# Minibinder design against a deazaflavin-dependent oxidoreductase

The target was a nitroreductase family deazaflavin-dependent oxidoreductase from Chloroflexota.

Target sequence: MRPMSASDELFLYLTTTGRKSGAPHQIEIWFVQHGACYYVVAERREQADWVKNILHTPRVRFSVGIRADQTSALPLTEAQARPLPADDPLAVTICALMDAKYDWSDGLIVELRPLEG

Starting binder sequence: RREEYRRALERALEEGASEAEREIFRERFLEIFAFAARVGFAALSEDDREFARLFHRFLESQDQQ

Computed backbone of the complex, before any changes:
């Protein structure tokens, strides 16, 4: 039996802090892994509530492949979220990875950088 | 049928979906993606491509503030 890698999973579960409620909100979303980071794409760009939440509170939590609310003991990965600038060369790389995995990449790319400390 | 799945998902984007309906959409997406991963996205029908894109929009529309 081979261990599954994060790149074999189709969904990432991202928990943001509601900018109005202050409560955790989890979404299920497509993603790619690149280097030490994970990348997600907002089709509605800055209009998506989860993006607005991240812009208000960039510290987020995530898990790959398993919803946190189904296993409350599962540790979430703490991360810093940041939208990539439109002219960042990394965005080209991430779009290529998203296109290869999902045949889609049209939106605002948000980097999730795990925190180690 | 593919058209029935697409119409049901379009309605869910406007009106929401029960947990059971969400699981049906998720299972359909997983079937489409498993096929595309084996044989390539070029082999997908237009209906299946559209379903996958609508499903992404559906997932994004489920977030809350």
């Amino acid at each position: 039996m081979r261990p599954m890698s994060a790149s074999d999973e189709l969904f990432l579960y991202l928990t943001t802090t509601g900018r109005k409620s202050g409560a955790p909100h989890q979404i299920e979303i497509w993603f790619v892994q690149h280097g030490a980071c994970y990348y997600v794409v907002a089709e509605r760009r800055e209009q998506a509530d989860w993006v607005k939440n991240i812009l208000h509170t960039p510290r987020v939590r995530f898990s790959v492949g398993i919803r946190a609310d189904q296993t409350s003991a599962l540790p979430l990965t703490e991360a810093q979220a940041r939208p990539l600038p439109a002219d960042d060369p990394l965005a080209v790389t991430i779009c290529a990875l998203m296109d290869a995995k999902y045949d889609w990449s049209d939106g605002l790319i948000v980097e999730l950088r795990p925190l180690e400390g | 049928r593919r058209e029935e799945y697409r119409r049901a998902l379009e309605r869910a984007l406007e009106e929401g979906a029960s947990e059971a309906e969400r699981e049906i959409f998720r299972e359909r997406f997983l079937e489409i993606f498993a096929f595309a991963a084996r044989v390539g996205f070029a082999a997908l029908s237009e209906d299946d491509r559209e379903f996958a894109r609508l499903f992404h929009r559906f997932l994004e529309s489920q977030d809350q503030q």

All structures and outcomes here were predicted rather than measured, and may not reflect real binding.

## 1. A36G and F41Y

Swapping A36G and F41Y into the starting binder, the first template, reduced predicted binding. A36 in helix 2 had no stable target contact, while loop residue F41 lay against target K101, Y102 and D103. The variant could not be placed reliably. Glycine can destabilize a helix and tyrosine adds a hydroxyl to accommodate, so either might have been responsible.

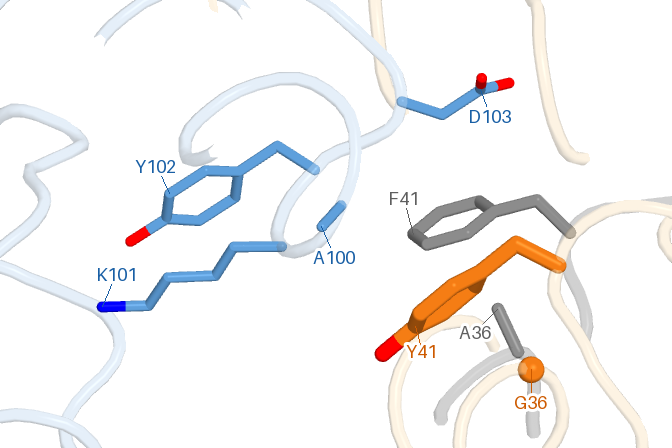
F41Y and A36G near target A100, K101, Y102 and D103, with old side chains gray, new ones orange and target residues blue. In every panel, a dashed line is a polar contact in that particular model; some don't hold up in repeat predictions, and the text doesn't count them.

## 2. R53D and E60R

With R53D and E60R, both in helix 3, the modelled interaction got weaker. R53 had formed a salt bridge with target D103, and E60 had hydrogen-bonded to target W50 and the backbone of E43 and R44. No dependable complex emerged. The charge reversals plausibly put an acid near target D103 and a hydrogen-bond donor where an acceptor was needed.

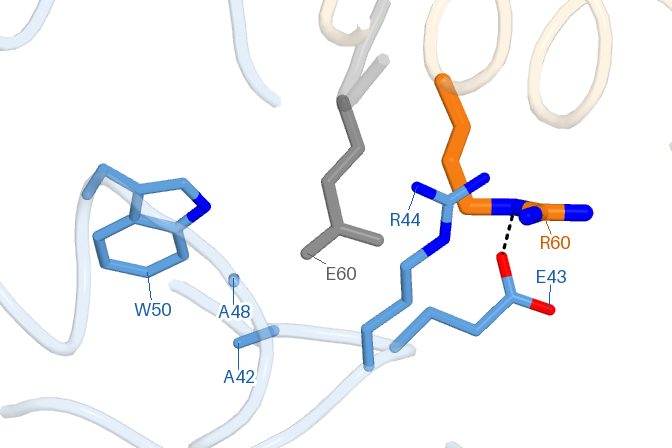
E60R with target A42, E43, R44, A48 and W50.

## 3. D63N

D63N, in the binder's C-terminal tail, left predicted binding essentially unchanged. Asparagine removed a like charge near target D49, stayed against I27, and traded a hydrogen bond to the target's W50 backbone for one to that of E28. Binder R53 and R57 lost some contacts, so gains and losses may have cancelled. The template kept D63.

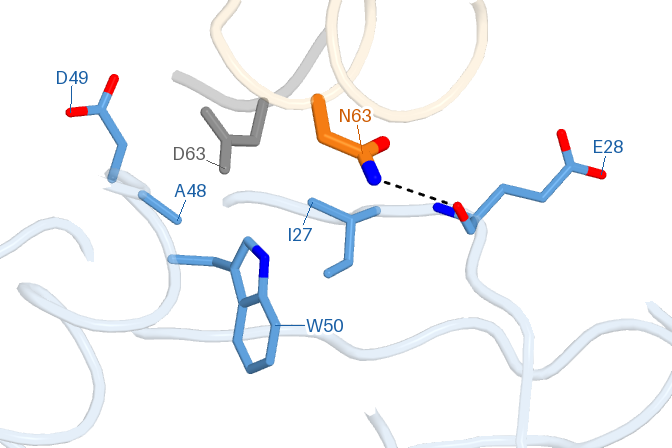
D63N with target I27, E28, A48, D49 and W50.

## 4. F33A and R49T

The pair F33A and R49T was predicted to be deleterious. F33 in helix 2 had covered target L10 and Y102, and R49 in helix 3 had paired with target D103. The variant's position was uncertain, but alanine offers much less hydrophobic surface and threonine cannot form a salt bridge.

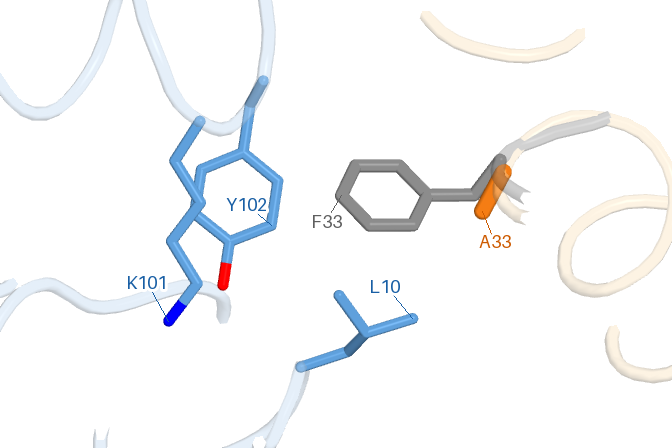
F33A with target L10, K101 and Y102, the variant laid onto the template's pose.

## 5. F41M and R49G

A variant carrying F41M and R49G was predicted to bind more weakly. Both original residues had engaged the target's K101–D103 stretch, F41 through its ring and R49 through its charge. Without a trustworthy binding mode, the lost ring, the lost salt bridge and the glycine in helix 3 all remained possible causes.

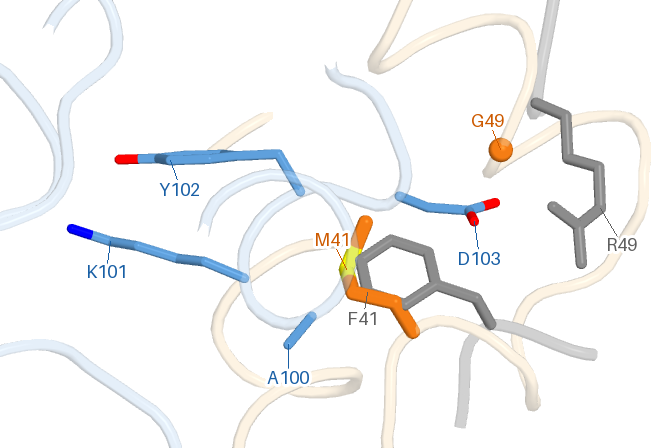
F41M and R49G with target A100, K101, Y102 and D103.

## 6. F33M and A52M

F33M together with A52M greatly improved predicted binding. M33 preserved the contacts with target L10 and Y102. In helix 3, A52 had only grazed target W30, whereas M52 reached far enough to rest against it. Flexible, nonpolar methionine may have fitted these surfaces more closely, though the credit could not be divided. R53 lost its hydrogen bond to the target D103 backbone and its packing with W104. This variant became the template.

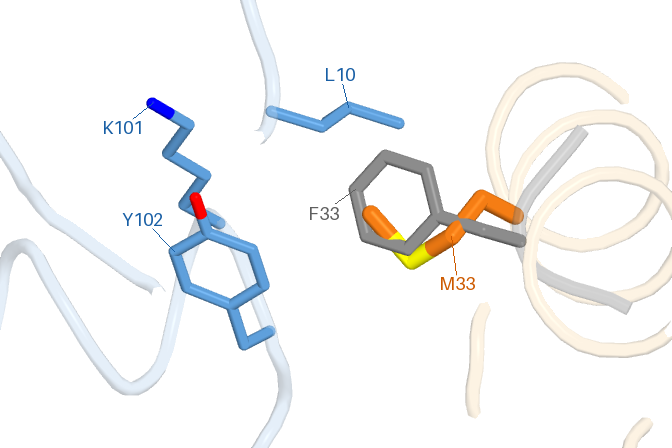
F33M with target L10, K101 and Y102.

## 7. F29N

The single swap F29N made the modelled interaction much weaker. From helix 2, F29 had nestled among target L10, F11, W30 and Y102, while asparagine only brushed F11 and W30. A small polar amide was probably a poor filler for this hydrophobic, largely aromatic patch.

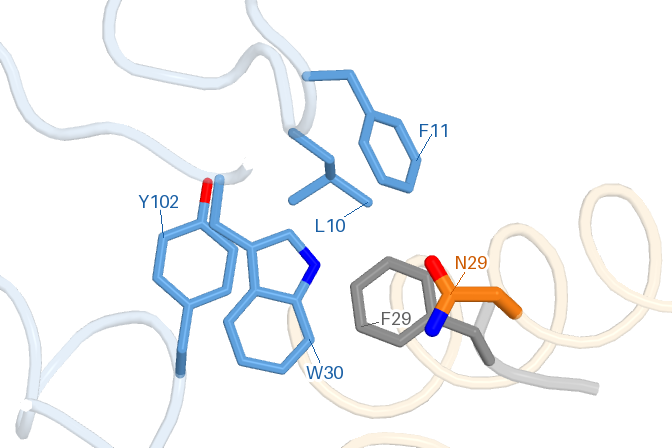
F29N with target L10, F11, W30 and Y102.

## 8. F55Y and Q65L

Combining F55Y and Q65L was predicted to be beneficial. Y55 in helix 3 met target F11 and W30, as phenylalanine had. At the C-terminus, Q65 had made only glancing contact, whereas the backbone of L65 hydrogen-bonded to target H25. Binder H56 gained contact with target I29, and binder D63 let go of target W50. A better-seated tail might explain the gain, but neither swap was tested alone. Both were carried forward.

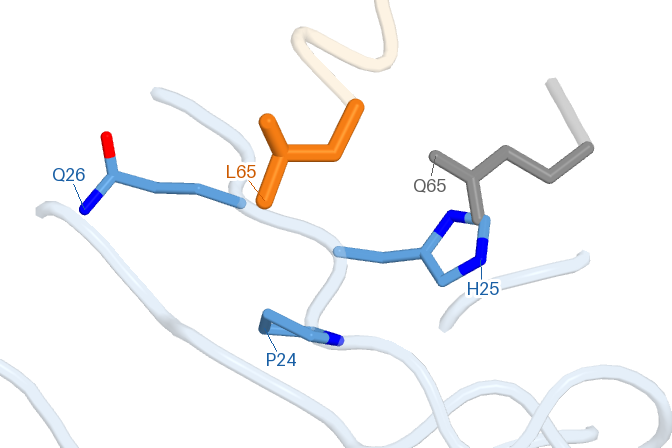
Q65L with target P24, H25 and Q26, the old binder laid onto the new pose.

## 9. R53A and E60V

Predicted binding was reduced by R53A and E60V. R53 was by now marginal to the interface, and alanine made no lasting contact. V60 still touched target E43 and R44 but could not reproduce glutamate's hydrogen bonds to their backbone or to W50. The binder shifted, and its M52 and Y55 came off target W30. This suggested an anchoring role for E60, although R53A may have contributed.

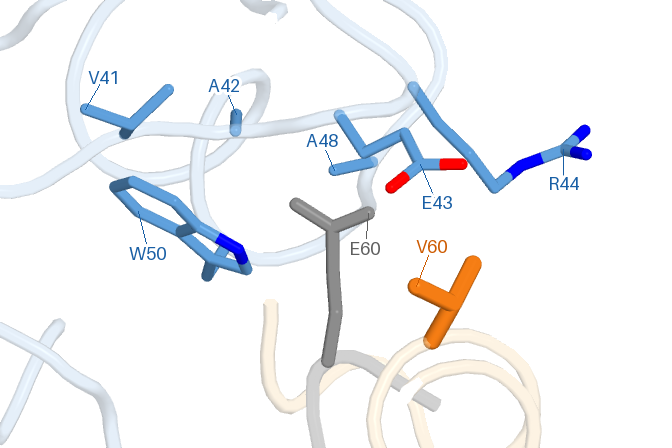
E60V with target V41, A42, E43, R44, A48 and W50.

## 10. L59F and L65V

With L59F and L65V, the binder was predicted to bind much more weakly. F59 in helix 3 kept leucine's contacts with target F11, E28 and W30 and added I29. V65 left target H25 for backbone hydrogen bonds along R19–S21. The added contacts did not explain the drop. Crowding by the ring was one possibility, since binder H56 lost its hold on target I29 and the V41 backbone.

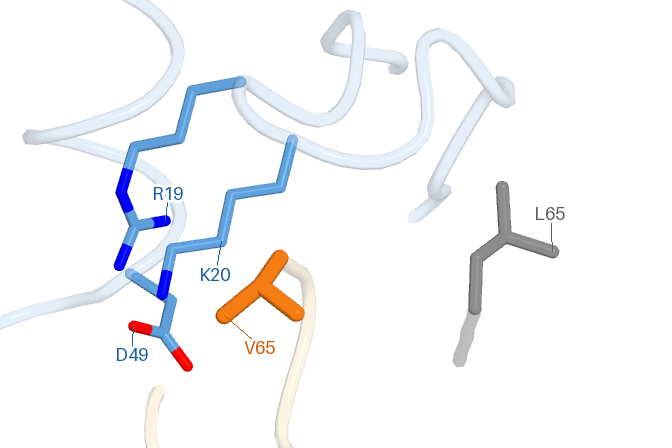
L65V with target R19, K20 and D49, the old binder laid onto the new pose.

## 11. F29M and Y55M

Introducing F29M and Y55M was predicted to be strongly deleterious. Both binder rings had lain against target F11 and W30, with F29 also reaching L10 and Y102. The model found no convincing placement for the variant. Methionine is hydrophobic but lacks a broad, rigid face, which this patch may need at one or both positions.

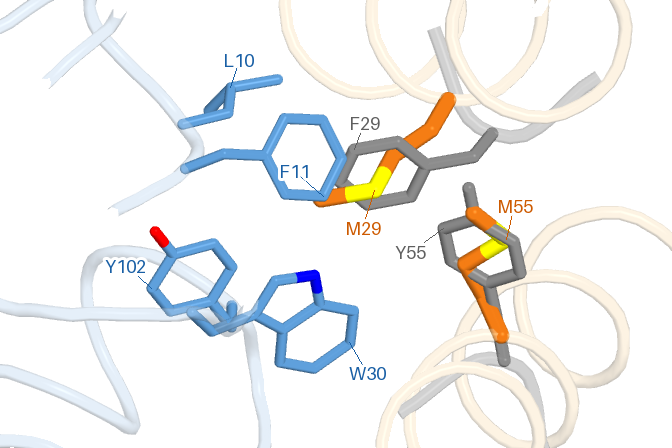
F29M and Y55M with target L10, F11, W30 and Y102.

## 12. F29L and E60D

The modelled interaction became far weaker with F29L and E60D. L29 retained target F11 and W30 but no longer reached L10 or Y102. D60 kept hydrogen bonds to target W50 and the R44 backbone and gained a salt bridge with R44, but lost A42 and E43. Binder L59 also slipped off target F11. Both swaps preserved the general chemistry while shortening the side chain, so reach may have mattered at either site.

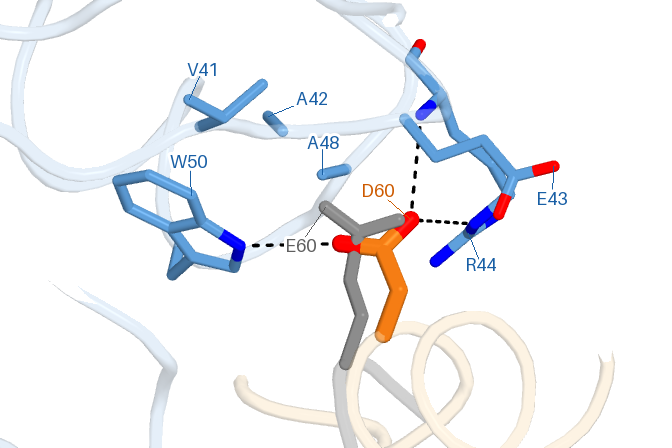
E60D with target V41, A42, E43, R44, A48 and W50.

## 13. R26M and R53Y

R26M paired with R53Y reduced predicted binding. M26 in helix 2 stayed against target F11 but gave up arginine's salt bridge with E28. Y53 merely skimmed target E43, much as R53 had skimmed W104. Binder H56 left target I29 and the V41 backbone to hydrogen-bond with E43. This step alone could not show which change mattered.

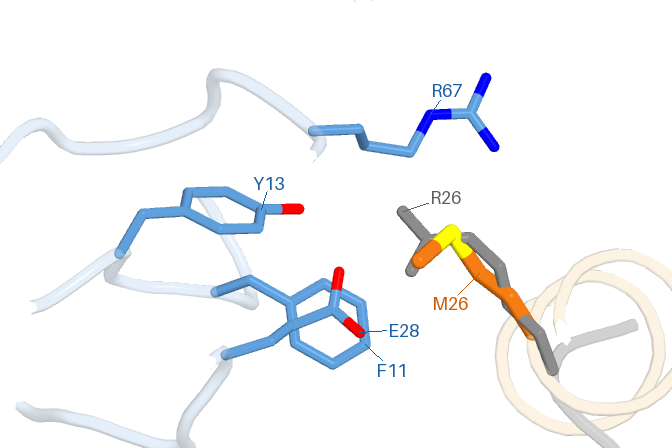
R26M with target F11, Y13, E28 and R67.

## 14. R26E and L59E

Predicted binding fell sharply with R26E and L59E. Both original residues had contacted target F11 and E28, and L59 had also touched W30. The variant had no well-defined position on the target. The new carboxylates would probably be repelled by target E28 and be costly to bury against its aromatic neighbours.

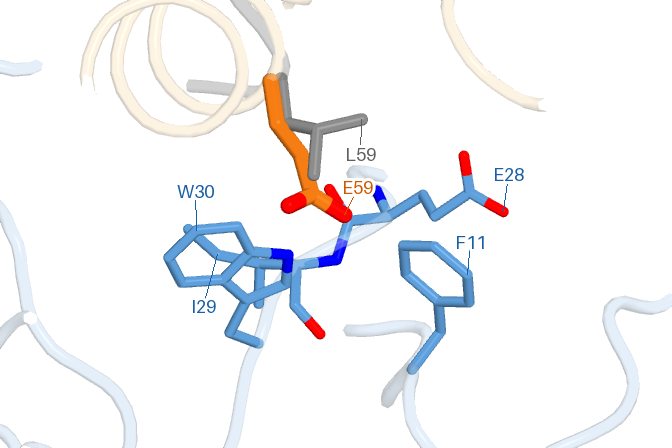
L59E with target F11, E28, I29 and W30, the variant laid onto the template's pose.

## 15. M33D and R49K

The M33D and R49K variant was predicted to bind far more weakly, and could not be positioned with confidence. Lysine could in principle preserve the salt bridge to target D103, whereas aspartate put a charge where methionine had covered target L10 and Y102. Chemistry made M33D the likelier cause, though it was not isolated.

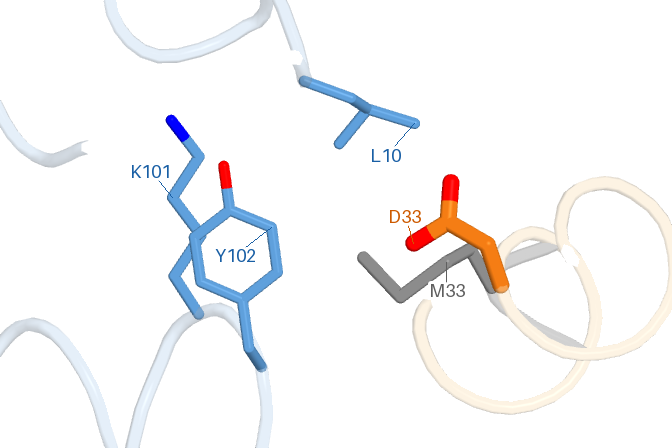
M33D with target L10, K101 and Y102, the variant laid onto the template's pose.

## 16. Q64V

With Q64V alone, the modelled interaction got stronger. Q64 in the tail had only lightly touched target Q26 and R67. Valine settled against target Q26 and formed a backbone-to-backbone hydrogen bond with it. Binder D63 also bonded to that residue's backbone, and binder E60 gained packing with target W50. Valine favors extended conformations, which probably helped the tail lie along this target strand. V64 joined the template.

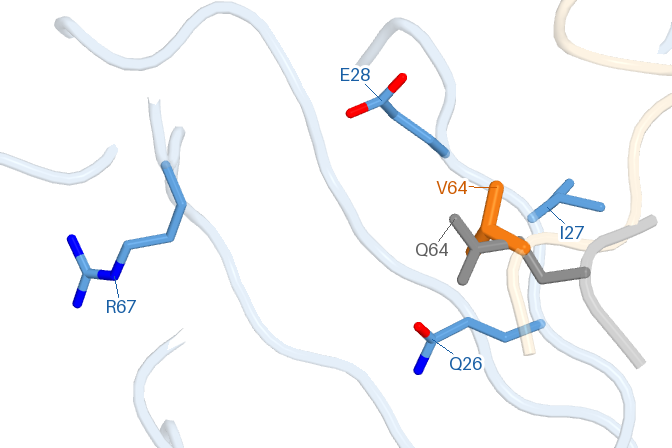
Q64V with target Q26, I27, E28 and R67.

## 17. L59I

L59I greatly reduced predicted binding. Leucine had spanned target F11, E28, I29 and W30, but its isomer held only F11. Nearby, binder Y55 lost target W30 and binder H56 lost target I29. Isoleucine branches closer to the backbone and suits helices less well, so shape evidently mattered here beyond hydrophobicity.

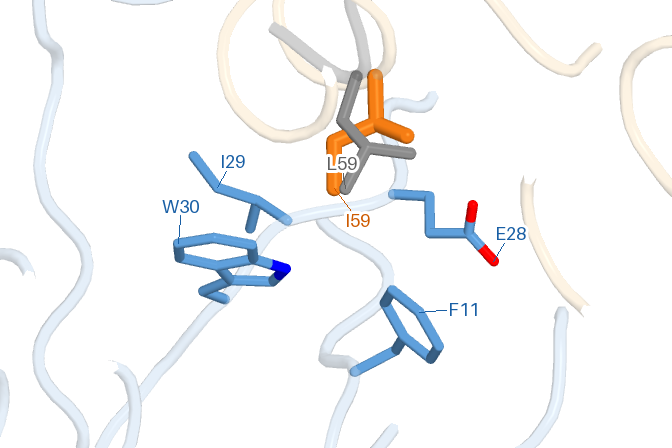
L59I with target F11, E28, I29 and W30.

## 18. F41P and V64Q

Together, F41P and V64Q were predicted to be highly deleterious. Proline made no sustained contact where F41 had met target K101, Y102 and D103. Q64 lost the backbone pairing with target Q26, and binder D63 lost its hydrogen bond to target H25. Undoing step 16 presumably accounted for part of the drop, and the missing ring may have deepened it.

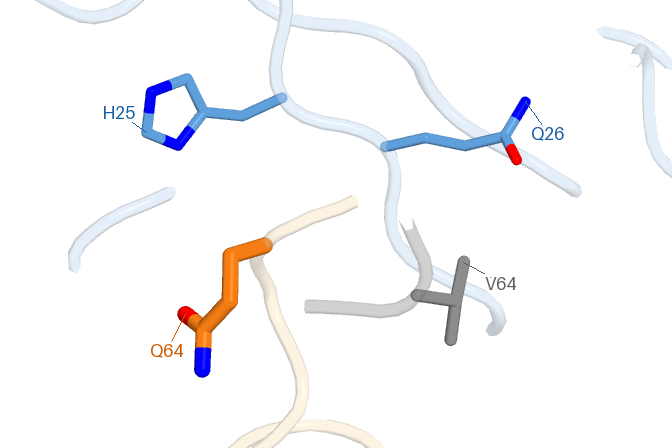
V64Q with target H25 and Q26, the old binder laid onto the new pose.

## 19. R26M

On its own, R26M was predicted to be roughly neutral. Methionine maintained the contact with target F11, and the salt bridge to target E28 appeared dispensable. This pointed to R53Y, or the combination, as the problem in step 13, although that template lacked V64. R26 was retained.

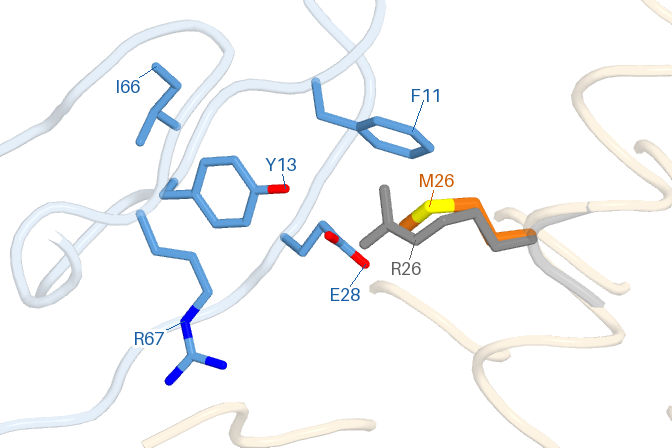
R26M with target F11, Y13, E28, I66 and R67.

## The final design and what the predictions favor

The best design was the template from step 16, carrying F33M, A52M, F55Y, Q64V and Q65L. It was predicted to bind much more tightly than the starting binder, with a confidently modelled interface.

Final binder sequence: RREEYRRALERALEEGASEAEREIFRERFLEIMAFAARVGFAALSEDDREFMRLYHRFLESQDVL

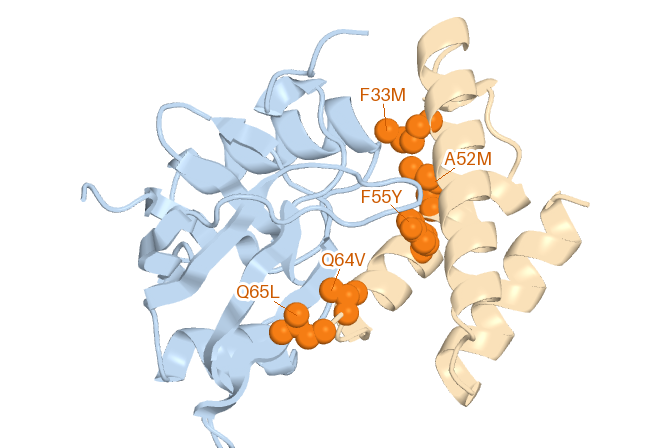
The whole final complex, with the target pale blue, the binder pale orange and side chains differing from the start as orange spheres.

The predictions favored well-fitted hydrophobic coverage of target L10, F11, W30 and Y102. The clearest requirements were the binder's phenylalanine at 29 and leucine at 59, where single swaps to asparagine and isoleucine, respectively, were very costly. Methionines at 33 and 52 and an aromatic ring at 55 completed this surface.

Around it, the favored binder kept F41 against target K101–D103, R49 paired with target D103, and E60 hydrogen-bonded to target W50 and the E43–R44 backbone. These positions were only changed in pairs, so their individual importance was less certain. Binder H56, never varied, touched target I29, W30 and W104. In the tail, valine at 64 was favored beside target Q26, with L65 against target P24–Q26. Binder positions 26 and 63 tolerated methionine and asparagine, respectively.

The predictions argued against putting acids or small polar side chains on the hydrophobic patch, shortening the residues that reached into it, or assuming that a chemically similar side chain would fit equally well.